# Editing a nanobody against an RNA 2',3'-cyclic phosphodiesterase

The starting design is a 112-residue nanobody set against an RNA 2',3'-cyclic phosphodiesterase from a Gammaproteobacteria bacterium. Every structure and outcome here is a computational prediction, and none comes from an assay.

Target sequence: MSSDNTTRLFFALWPDPATRKRLTALQHTFSGQPGRFNHPHDLHTTLVFLGPVEAERMECVIAAAERVSPHPFSLLLDRCETWKKPRILCCTPATTPPPLTQLVTELEKALSGCGFEPEKRRYTPHVTLARKVQAEAGGQLAQPFSWQVEGFVLAGSGGQGPGPRYRILKKWRADS

Starting nanobody: EVQLVESGGGLVQAGGSLRLSCVASGITSGLGNMAWYRQPPGNERDWVATISDLITSYADSVKGRFTVSRDNAKNTLYLQMNSLEPEDTATYYCWDIDRKIWGQGTLVTVSS

A model of the two together, with the target as the first chain:
């Protein structure tokens, strides 16, 4: 009999402490508004969302990621905006660096061998600051900042309560 | 102790302008991250504008008509309100984001 032993997984870019500090300061700027602000240690940019993954498929997922060879790049975050359909406040770059687009494409291609279909929507990198927002906050950052990306992670849902919801399961470094 | 006192509210005709002030007293470290909210009669407080060192942001309903600013030398937050509409009728509050302190409110009434 099959098990219901699944974990919700995704591949992501995870900020270094300096980048996290700047993102947390943005969260604080908007903290008086209605919404559910993400825990600072849950801040990330999703690359590929996998959804529920059975334990038997975990080895395939990890092996697929091993075949991807990311290059380091800078992600320039220069604005905040509200996306109405998902009701999120996020921090976004004006342009998507080509190495980031390539990383997502190569991950999706490798993961299709494990039975995960590529996302049909255009990839739009962002850092979700808050969910269930009602106001349409946003604007240009007074001082845009660069996130130096040196790898990616596999993350999973695990936490409940006031602490972080996500945990990092495995990391891959660029050009290592 | 820190207190916030708004002023500048009043009765104005549609299309008119008002400038609200929020003076902070008891501050030794300067005015930091601040916001304006408004509470229309019988409704909850709605966010209007935020000003910080990182970003200045406006609610869509006031964008292009309202301007938030601050003068840290005077510990004063401002809201310039132009092209006022009856829907802007509300009690306006300043909010100190860092200290989590509300002001007392100032009533703005916009008549048609």
């Amino acid at each position: 009999m099959s098990s219901d032993n699944t974990t919700r997984l995704f591949f992501a870019l995870w900020p270094d402490p300096a980048t996290r500090k700047r993102l947390t300061a943005l969260q604080h700027t908007f903290s008086g508004q209605p919404g559910r602000f993400n825990h600072p240690h849950d801040l990330h940019t999703t690359l590929v969302f996998l959804g529920p993954v059975e334990a038997e498929r975990m080895e395939c997922v990890i092996a697929a990621a091993e075949r991807v060879s990311p290059h380091p790049f800078s992600l320039l975050l220069d604005r905040c905006e509200t996306w109405k359909k998902p009701r999120i406040l996020c921090c976004t770059p004006a342009t998507t660096p080509p190495p980031l687009t390539q990383l997502v494409t190569e991950l999706e291609k490798a993961l299709s061998g494990c039975g995960f279909e590529p996302e049909k929507r255009r990839y739009t990198p962002h850092v979700t600051l808050a969910r269930k927002v009602q106001a349409e906050a946003g604007g240009q950052l007074a001082q845009p900042f660069s996130w130096q990306v040196e790898g990616f992670v596999l993350a999973g849902s695990g936490g409940q309560g006031p602490g972080p919801r996500y945990r990092i399961l495995k990391k891959w470094r660029a050009d290592s | 102790e820190v207190q916030l006192v708004e002023s500048g509210g009043g009765l104005v005709q549609a299309g008119g302008s008002l400038r609200l002030s929020c003076v902070a007293s008891g501050i030794t470290s300067g005015l930091g991250n601040m916001a304006w909210y408004r509470q229309p009669p019988g409704n909850e407080r709605d966010w209007v504008a935020t000003i910080s060192d990182l970003i200045t942001s406006y609610a869509d309903s006031v964008k292009g008509r309202f301007t938030v600013s601050r003068d840290n030398a005077k510990n004063t937050l401002y809201l310039q309100m132009n092209s006022l509409e009856p829907e802007d009728t509300a009690t306006y509050y300043c909010w100190d984001i860092d200290r989590k302190i509300w002001g007392q409110g100032t009533l703005v009434t916009v008549s048609s």

Residues are numbered sequentially along each chain, not by an antibody scheme. The binder's CDR2 lies against a target helix (A25, L26, F30) and a nearby loop (G138 to A142). Its CDR3 meets target H28, while framework residues Y37 and W47 reach target G32 and Q33, respectively.

Every edit is to the binder, and each mutant is compared with its parent, the best design so far.

## Mutant 1

Q: Binder S57 rests on target F30 and hydrogen-bonds to the G138 backbone, I97 lies against target H28, and G30 and K100 make no steady contact. Does G30S+S57L+I97A+K100D weaken predicted binding?

A: Yes, it does. No reliable pose emerges. Losing the serine hydroxyl and shrinking I97 could both matter, but the edits cannot be separated.

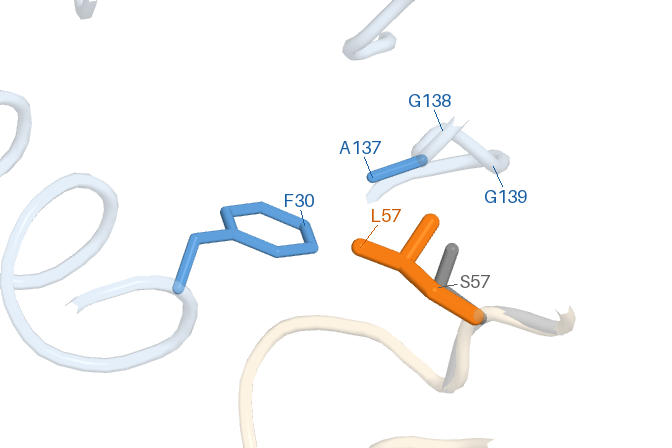
S57L near target F30 and G138, with the old side chain gray, the new one orange and target residues blue. In every panel, a dashed line is a polar contact in that particular model; a bond that most other predictions lack is treated as absent in the text.

## Mutant 2

Q: Binder L54 sits on target A25 and L26, with a backbone hydrogen bond to A142. D53 grazes A142, I97 meets H28, and G32 has no steady partner. Does G32N+D53E+L54M+I97V help or hurt?

A: It is predicted to help, and this mutant becomes the parent. M54 keeps leucine's contacts and adds target R22 and F145, while V97 only brushes H28 and its neighbours. Methionine's longer, flexible side chain may fill this patch better, though it is not tested alone.

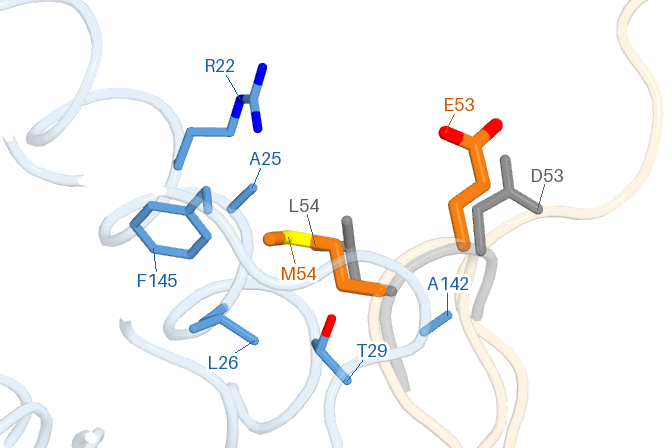
L54M and D53E beside target R22, A25, L26, A142 and F145.

## Mutant 3

Q: Binder M54 spans target R22, A25, L26 and F145, E53 grazes A142, and T56 skims G138 and G139. Does E53D+M54L+T56I confer improved recognition of the target?

A: No, predicted recognition worsens. L54 gives up target R22 and F145, and the other edits add no contacts. This again suggests that reach matters at 54.

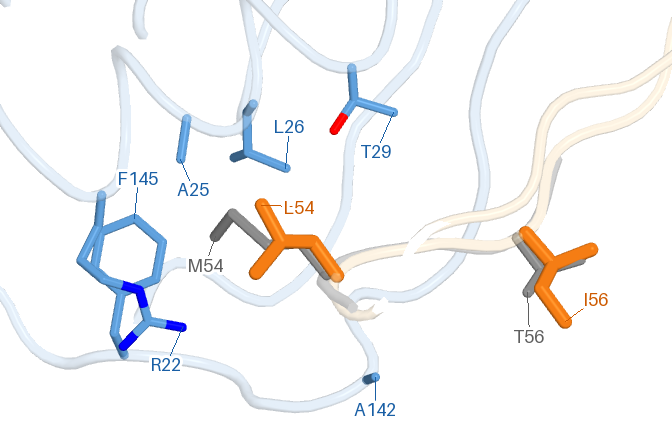
M54L and T56I with target R22, A25, L26 and F145.

## Mutant 4

Q: Binder M54 bridges the target's helix and F145, T56 skims its loop, and S57 contacts F30 and G138. Could you say whether, after M54P+T56I+S57A, the binder attaches better?

A: No, it is predicted to attach about as before, so the parent stays. The pose differs: P54 touches only target R22, I56 takes over the backbone bond to A142, and A57 grazes Q140 and L141. The rearrangement may offset the lost contacts.

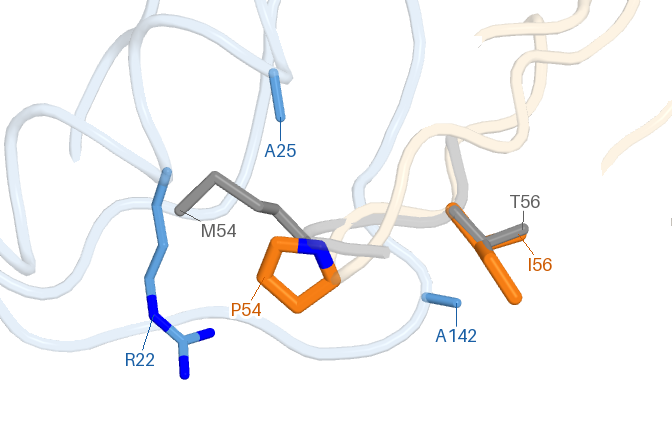
M54P and T56I near target R22, A25 and A142.

## Mutant 5

Q: Binder N33 brushes target H28 and T29, T50 rests on T29, and D98 has no steady contact. How would you rate N33V+T50A+D98Y?

A: Beneficial, by prediction, and it becomes the parent. In a shifted pose, V33 lies against target A25 and H28, Y98 meets H28, and A50 stays on T29. Binder Y58 gains a backbone hydrogen bond to target Q33. A nonpolar side chain and an aromatic ring plausibly cover this helix face better than two small polar groups.

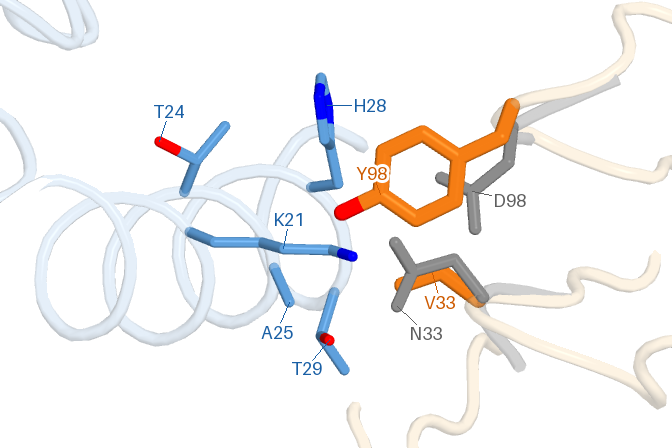
N33V and D98Y along target A25, H28 and T29.

## Mutant 6

Q: Binder I55 nestles among target T29, F30, G138, G139 and L141. Is I55N favourable or unfavourable for binding?

A: Strongly unfavourable in the prediction, with no dependable pose. Asparagine is similar in size but polar, and this largely nonpolar hollow probably cannot repay the cost of stripping water from its amide.

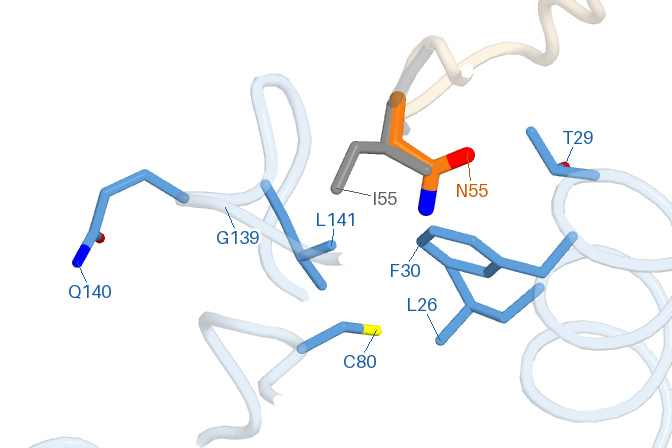
I55N among target T29, F30, G139 and L141.

## Mutant 7

Q: Binder A50 touches target T29, and Y98 touches H28. S57 now rests on T29 and F30 and hydrogen-bonds to Q33. Does A50T+S57L+Y98D weaken binding?

A: Yes, predicted binding falls sharply. The pose shifts, T50 only grazes the target, and both L57 and Y58 lack their bonds to target Q33. D98 hydrogen-bonds to H28, which apparently does not make up for the combined losses.

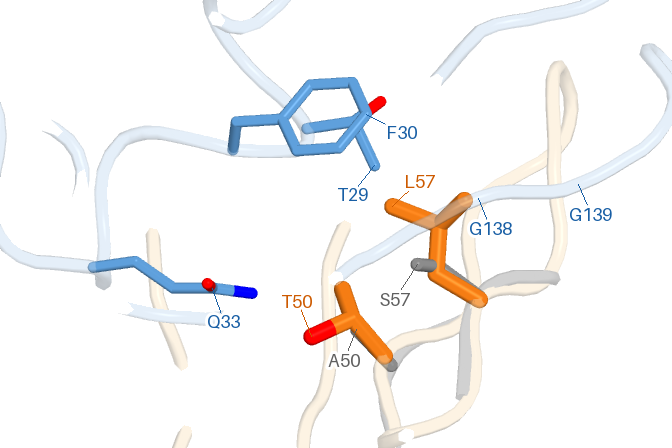
S57L and A50T near target T29, F30 and Q33.

## Mutant 8

Q: Binder S52 hydrogen-bonds to target T29, S57 does so to Q33, and Y98 leans on H28. Does S52L+S57K+Y98F help or hurt?

A: It is predicted to hurt badly, leaving no trustworthy pose. Phenylalanine keeps the ring, so the likelier cause is replacing two small hydrogen-bonding serines with bulky residues.

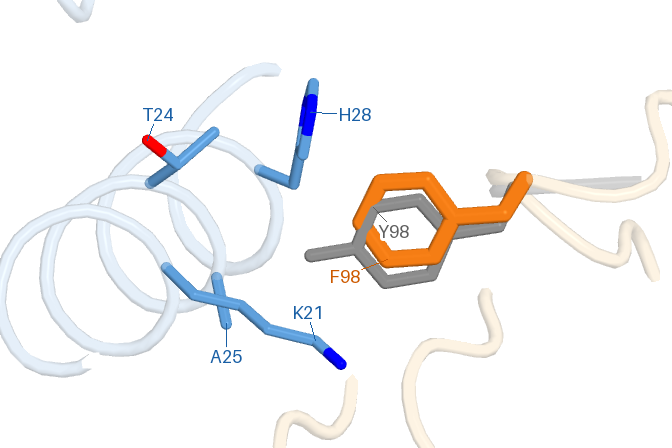
Y98F beside target T24, A25 and H28.

## Mutant 9

Q: Binder V33 covers target A25 and H28, E53 now forms a salt bridge with R22, T56 grazes T29, and S57 bonds to Q33. Does V33T+E53R+T56V+S57A improve recognition?

A: No, predicted recognition is much worse. In a shifted pose, T33 moves to target T29, V56 skims the loop, and A57 keeps only F30. R53 loses the salt bridge and may be repelled by target R22, one of several possible causes.

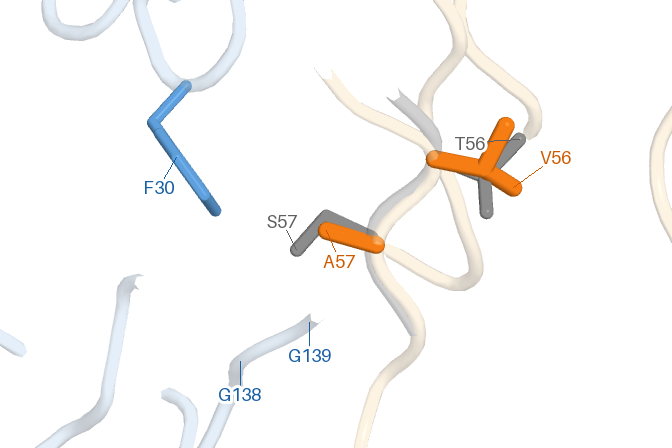
S57A and T56V near target F30, G138 and G139.

## Mutant 10

Q: Binder E53 pairs with target R22, M54 reaches from the helix to F145, and I55 sits between F30 and L141. Would you say the binder attaches better after E53H+M54N+I55H?

A: No, it is predicted to attach far less well. The edited residues land elsewhere, near target E59, I62, E66 and K170. Losing the salt bridge and two nonpolar anchors probably leaves little to hold the original site.

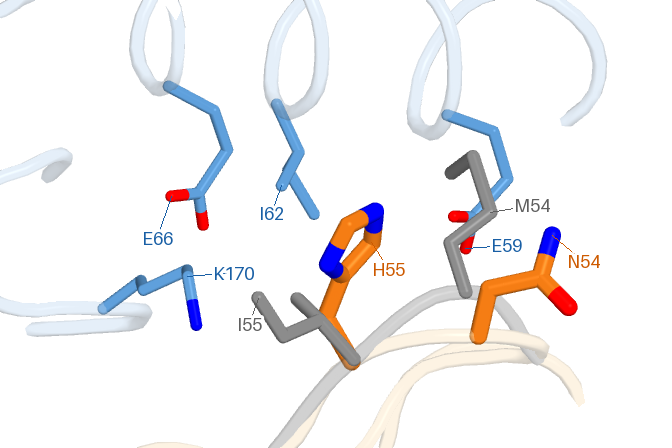
I55H and M54N with target E59, I62, E66 and K170.

## Mutant 11

Q: Binder I51 brushes target T29, I55 fills the hollow by F30, and S57 bonds to Q33. How does I51K+I55D+S57K rate as a modification?

A: Very harmful, the prediction says, and no pose is convincing. Burying a charge at 55 is likely costly, though either lysine could contribute.

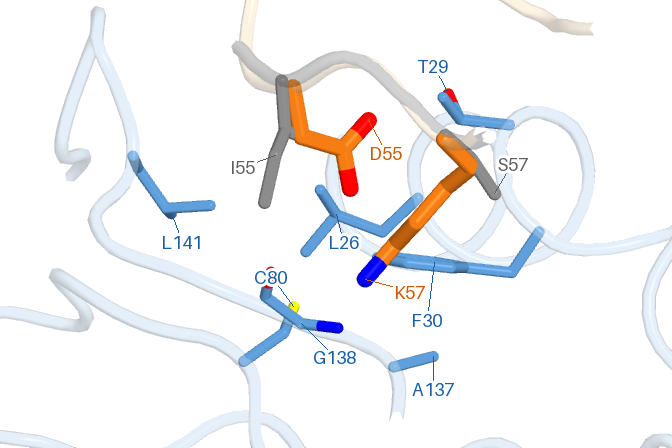
I55D and S57K near target T29, F30, G138 and L141.

## Mutant 12

Q: Binder S52 and S57 hydrogen-bond to target T29 and Q33, while M54 and I55 cover L26, F30 and L141. Is S52N+M54F+I55L+S57G favourable or unfavourable?

A: Markedly unfavourable for predicted binding, with no reliable pose. Positions 54 and 55 stay hydrophobic, so either shape matters there or the serine edits do the damage.

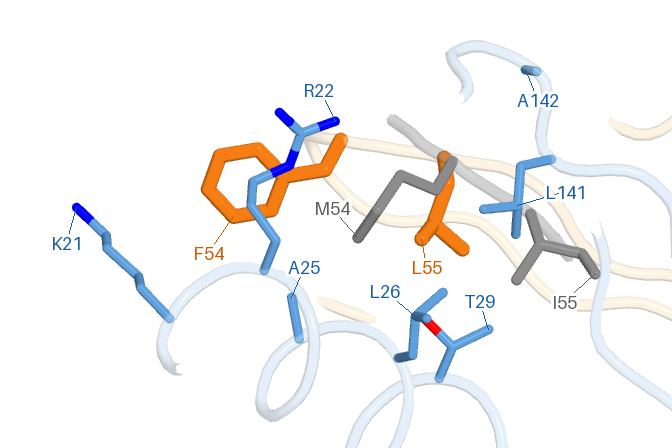
I55L and M54F near target R22, L26, T29 and L141.

## Mutant 13

Q: Binder I55 reaches target F30 and L141, Y58 bonds to Q33 through its backbone, and Y98 rests on H28. Does I55V+Y58F+Y98L weaken binding?

A: Yes, greatly, according to the prediction, and the pose becomes uncertain. Valine may underfill the hollow, and leucine offers target H28 no ring, but neither is tested alone.

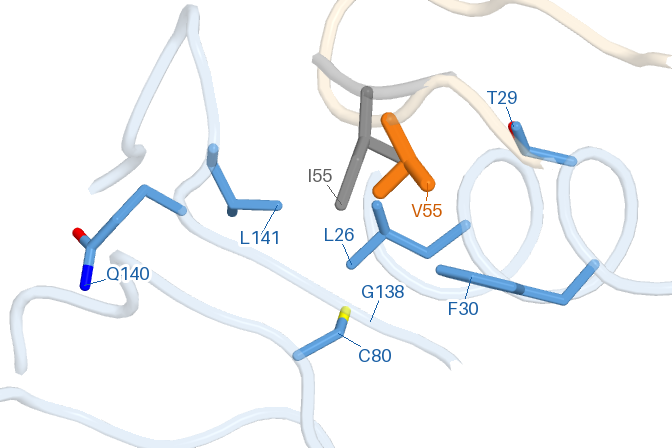
I55V among target T29, F30, G138 and L141.

## Mutant 14

Q: Binder I55 lies between the target's helix and loop, S57 bonds to Q33, and V97 and Y98 both lean on H28. Does I55L+S57T+V97T+Y98H help or hurt?

A: It hurts predicted binding considerably. L55 misses target G138 and L141, T57 bonds to the G138 backbone instead of Q33, and T97 and H98 only brush H28. Binder D60 also comes close to the like-charged target E136. Several modest losses probably add up.

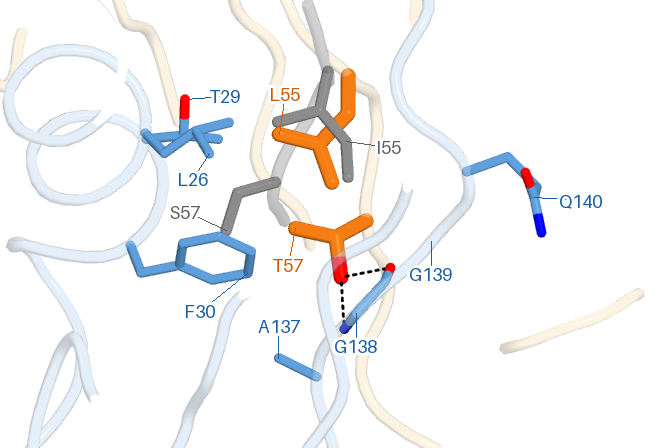
I55L and S57T near target T29, F30, G138 and G139.

## Mutant 15

Q: Binder V33 sits against target A25 and H28. Does V33N confer improved recognition?

A: No, predicted recognition worsens greatly, and no dependable pose remains. Earlier parents tolerated asparagine here, so the arrangement with A50 and Y98 seems to rely on valine's nonpolar contact with the helix.

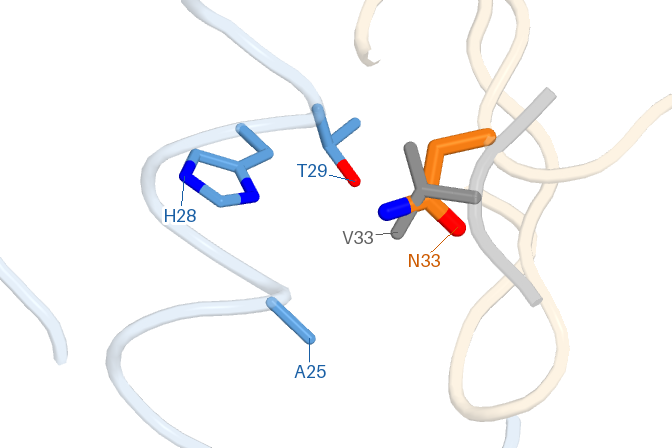
V33N beside target A25, H28 and T29.

## Mutant 16

Q: Binder E53 makes a salt bridge with target R22. Could you say whether the binder attaches better after E53D?

A: Yes, it is predicted to attach better, and this mutant becomes the parent. D53 keeps the same salt bridge, so the contacts do not explain the gain. A shorter side chain may lose less freedom on pairing. The same edit appears in mutant 3, but with two others and no bridge.

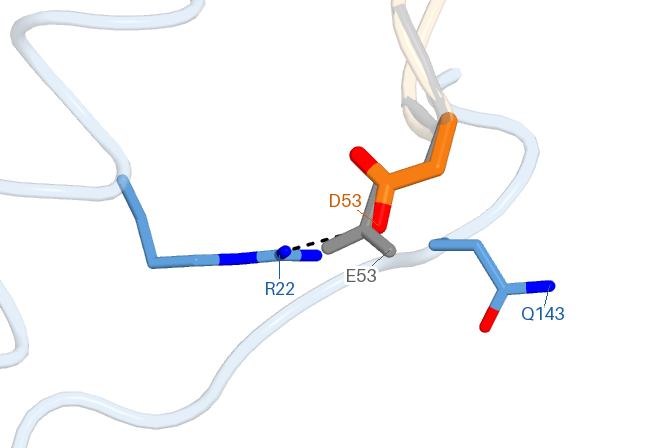
E53D near target R22 and Q143.

## Mutant 17

Q: Binder S52 hydrogen-bonds to target T29. How would you rate S52D?

A: Very harmful to predicted binding, with no convincing pose. Aspartate is larger, charged and normally unable to donate a hydrogen bond, so it probably fits poorly against the helix.

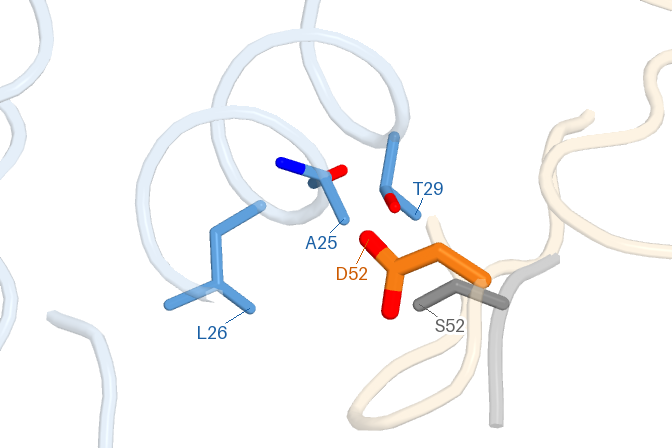
S52D beside target A25, L26 and T29.

## What this target wants

The best design is mutant 16, predicted to bind far better than the start and with a confident interface. It carries G32N+N33V+T50A+L54M+I97V+D98Y, with position 53 back at aspartate.

Final sequence: EVQLVESGGGLVQAGGSLRLSCVASGITSGLNVMAWYRQPPGNERDWVAAISDMITSYADSVKGRFTVSRDNAKNTLYLQMNSLEPEDTATYYCWDVYRKIWGQGTLVTVSS

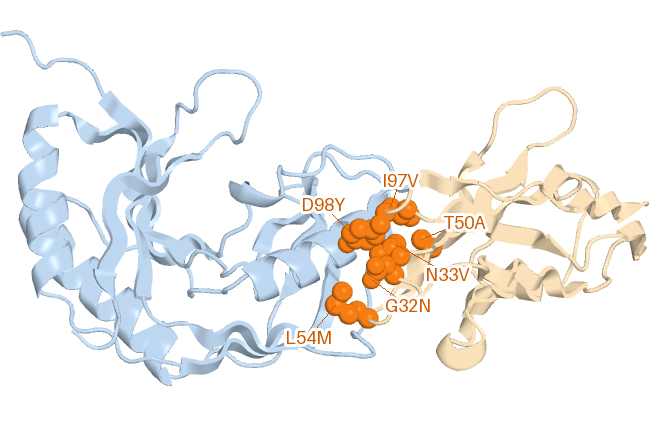
The whole final complex, with the target pale blue, the binder pale orange and side chains that differ from the start as orange spheres.

The predictions favor a binder that grips the target's helix and neighbouring loop mainly through CDR2. Single edits give the firmest guidance: isoleucine at 55 against target F30 and L141, valine at 33 against A25 and H28, serine at 52 bonding to T29, and aspartate at 53 pairing with R22.

Combined edits point, less certainly, to methionine at 54 reaching target F145, alanine at 50 on T29, serine at 57 bonding to Q33, and tyrosine at 98 on H28.

In this pose, the predictions argue against polar residues at binder positions 33 and 55, and against a larger, charged residue at 52. Bulk at 57 and positive charge at 53 also look best avoided, though both appear only alongside other edits.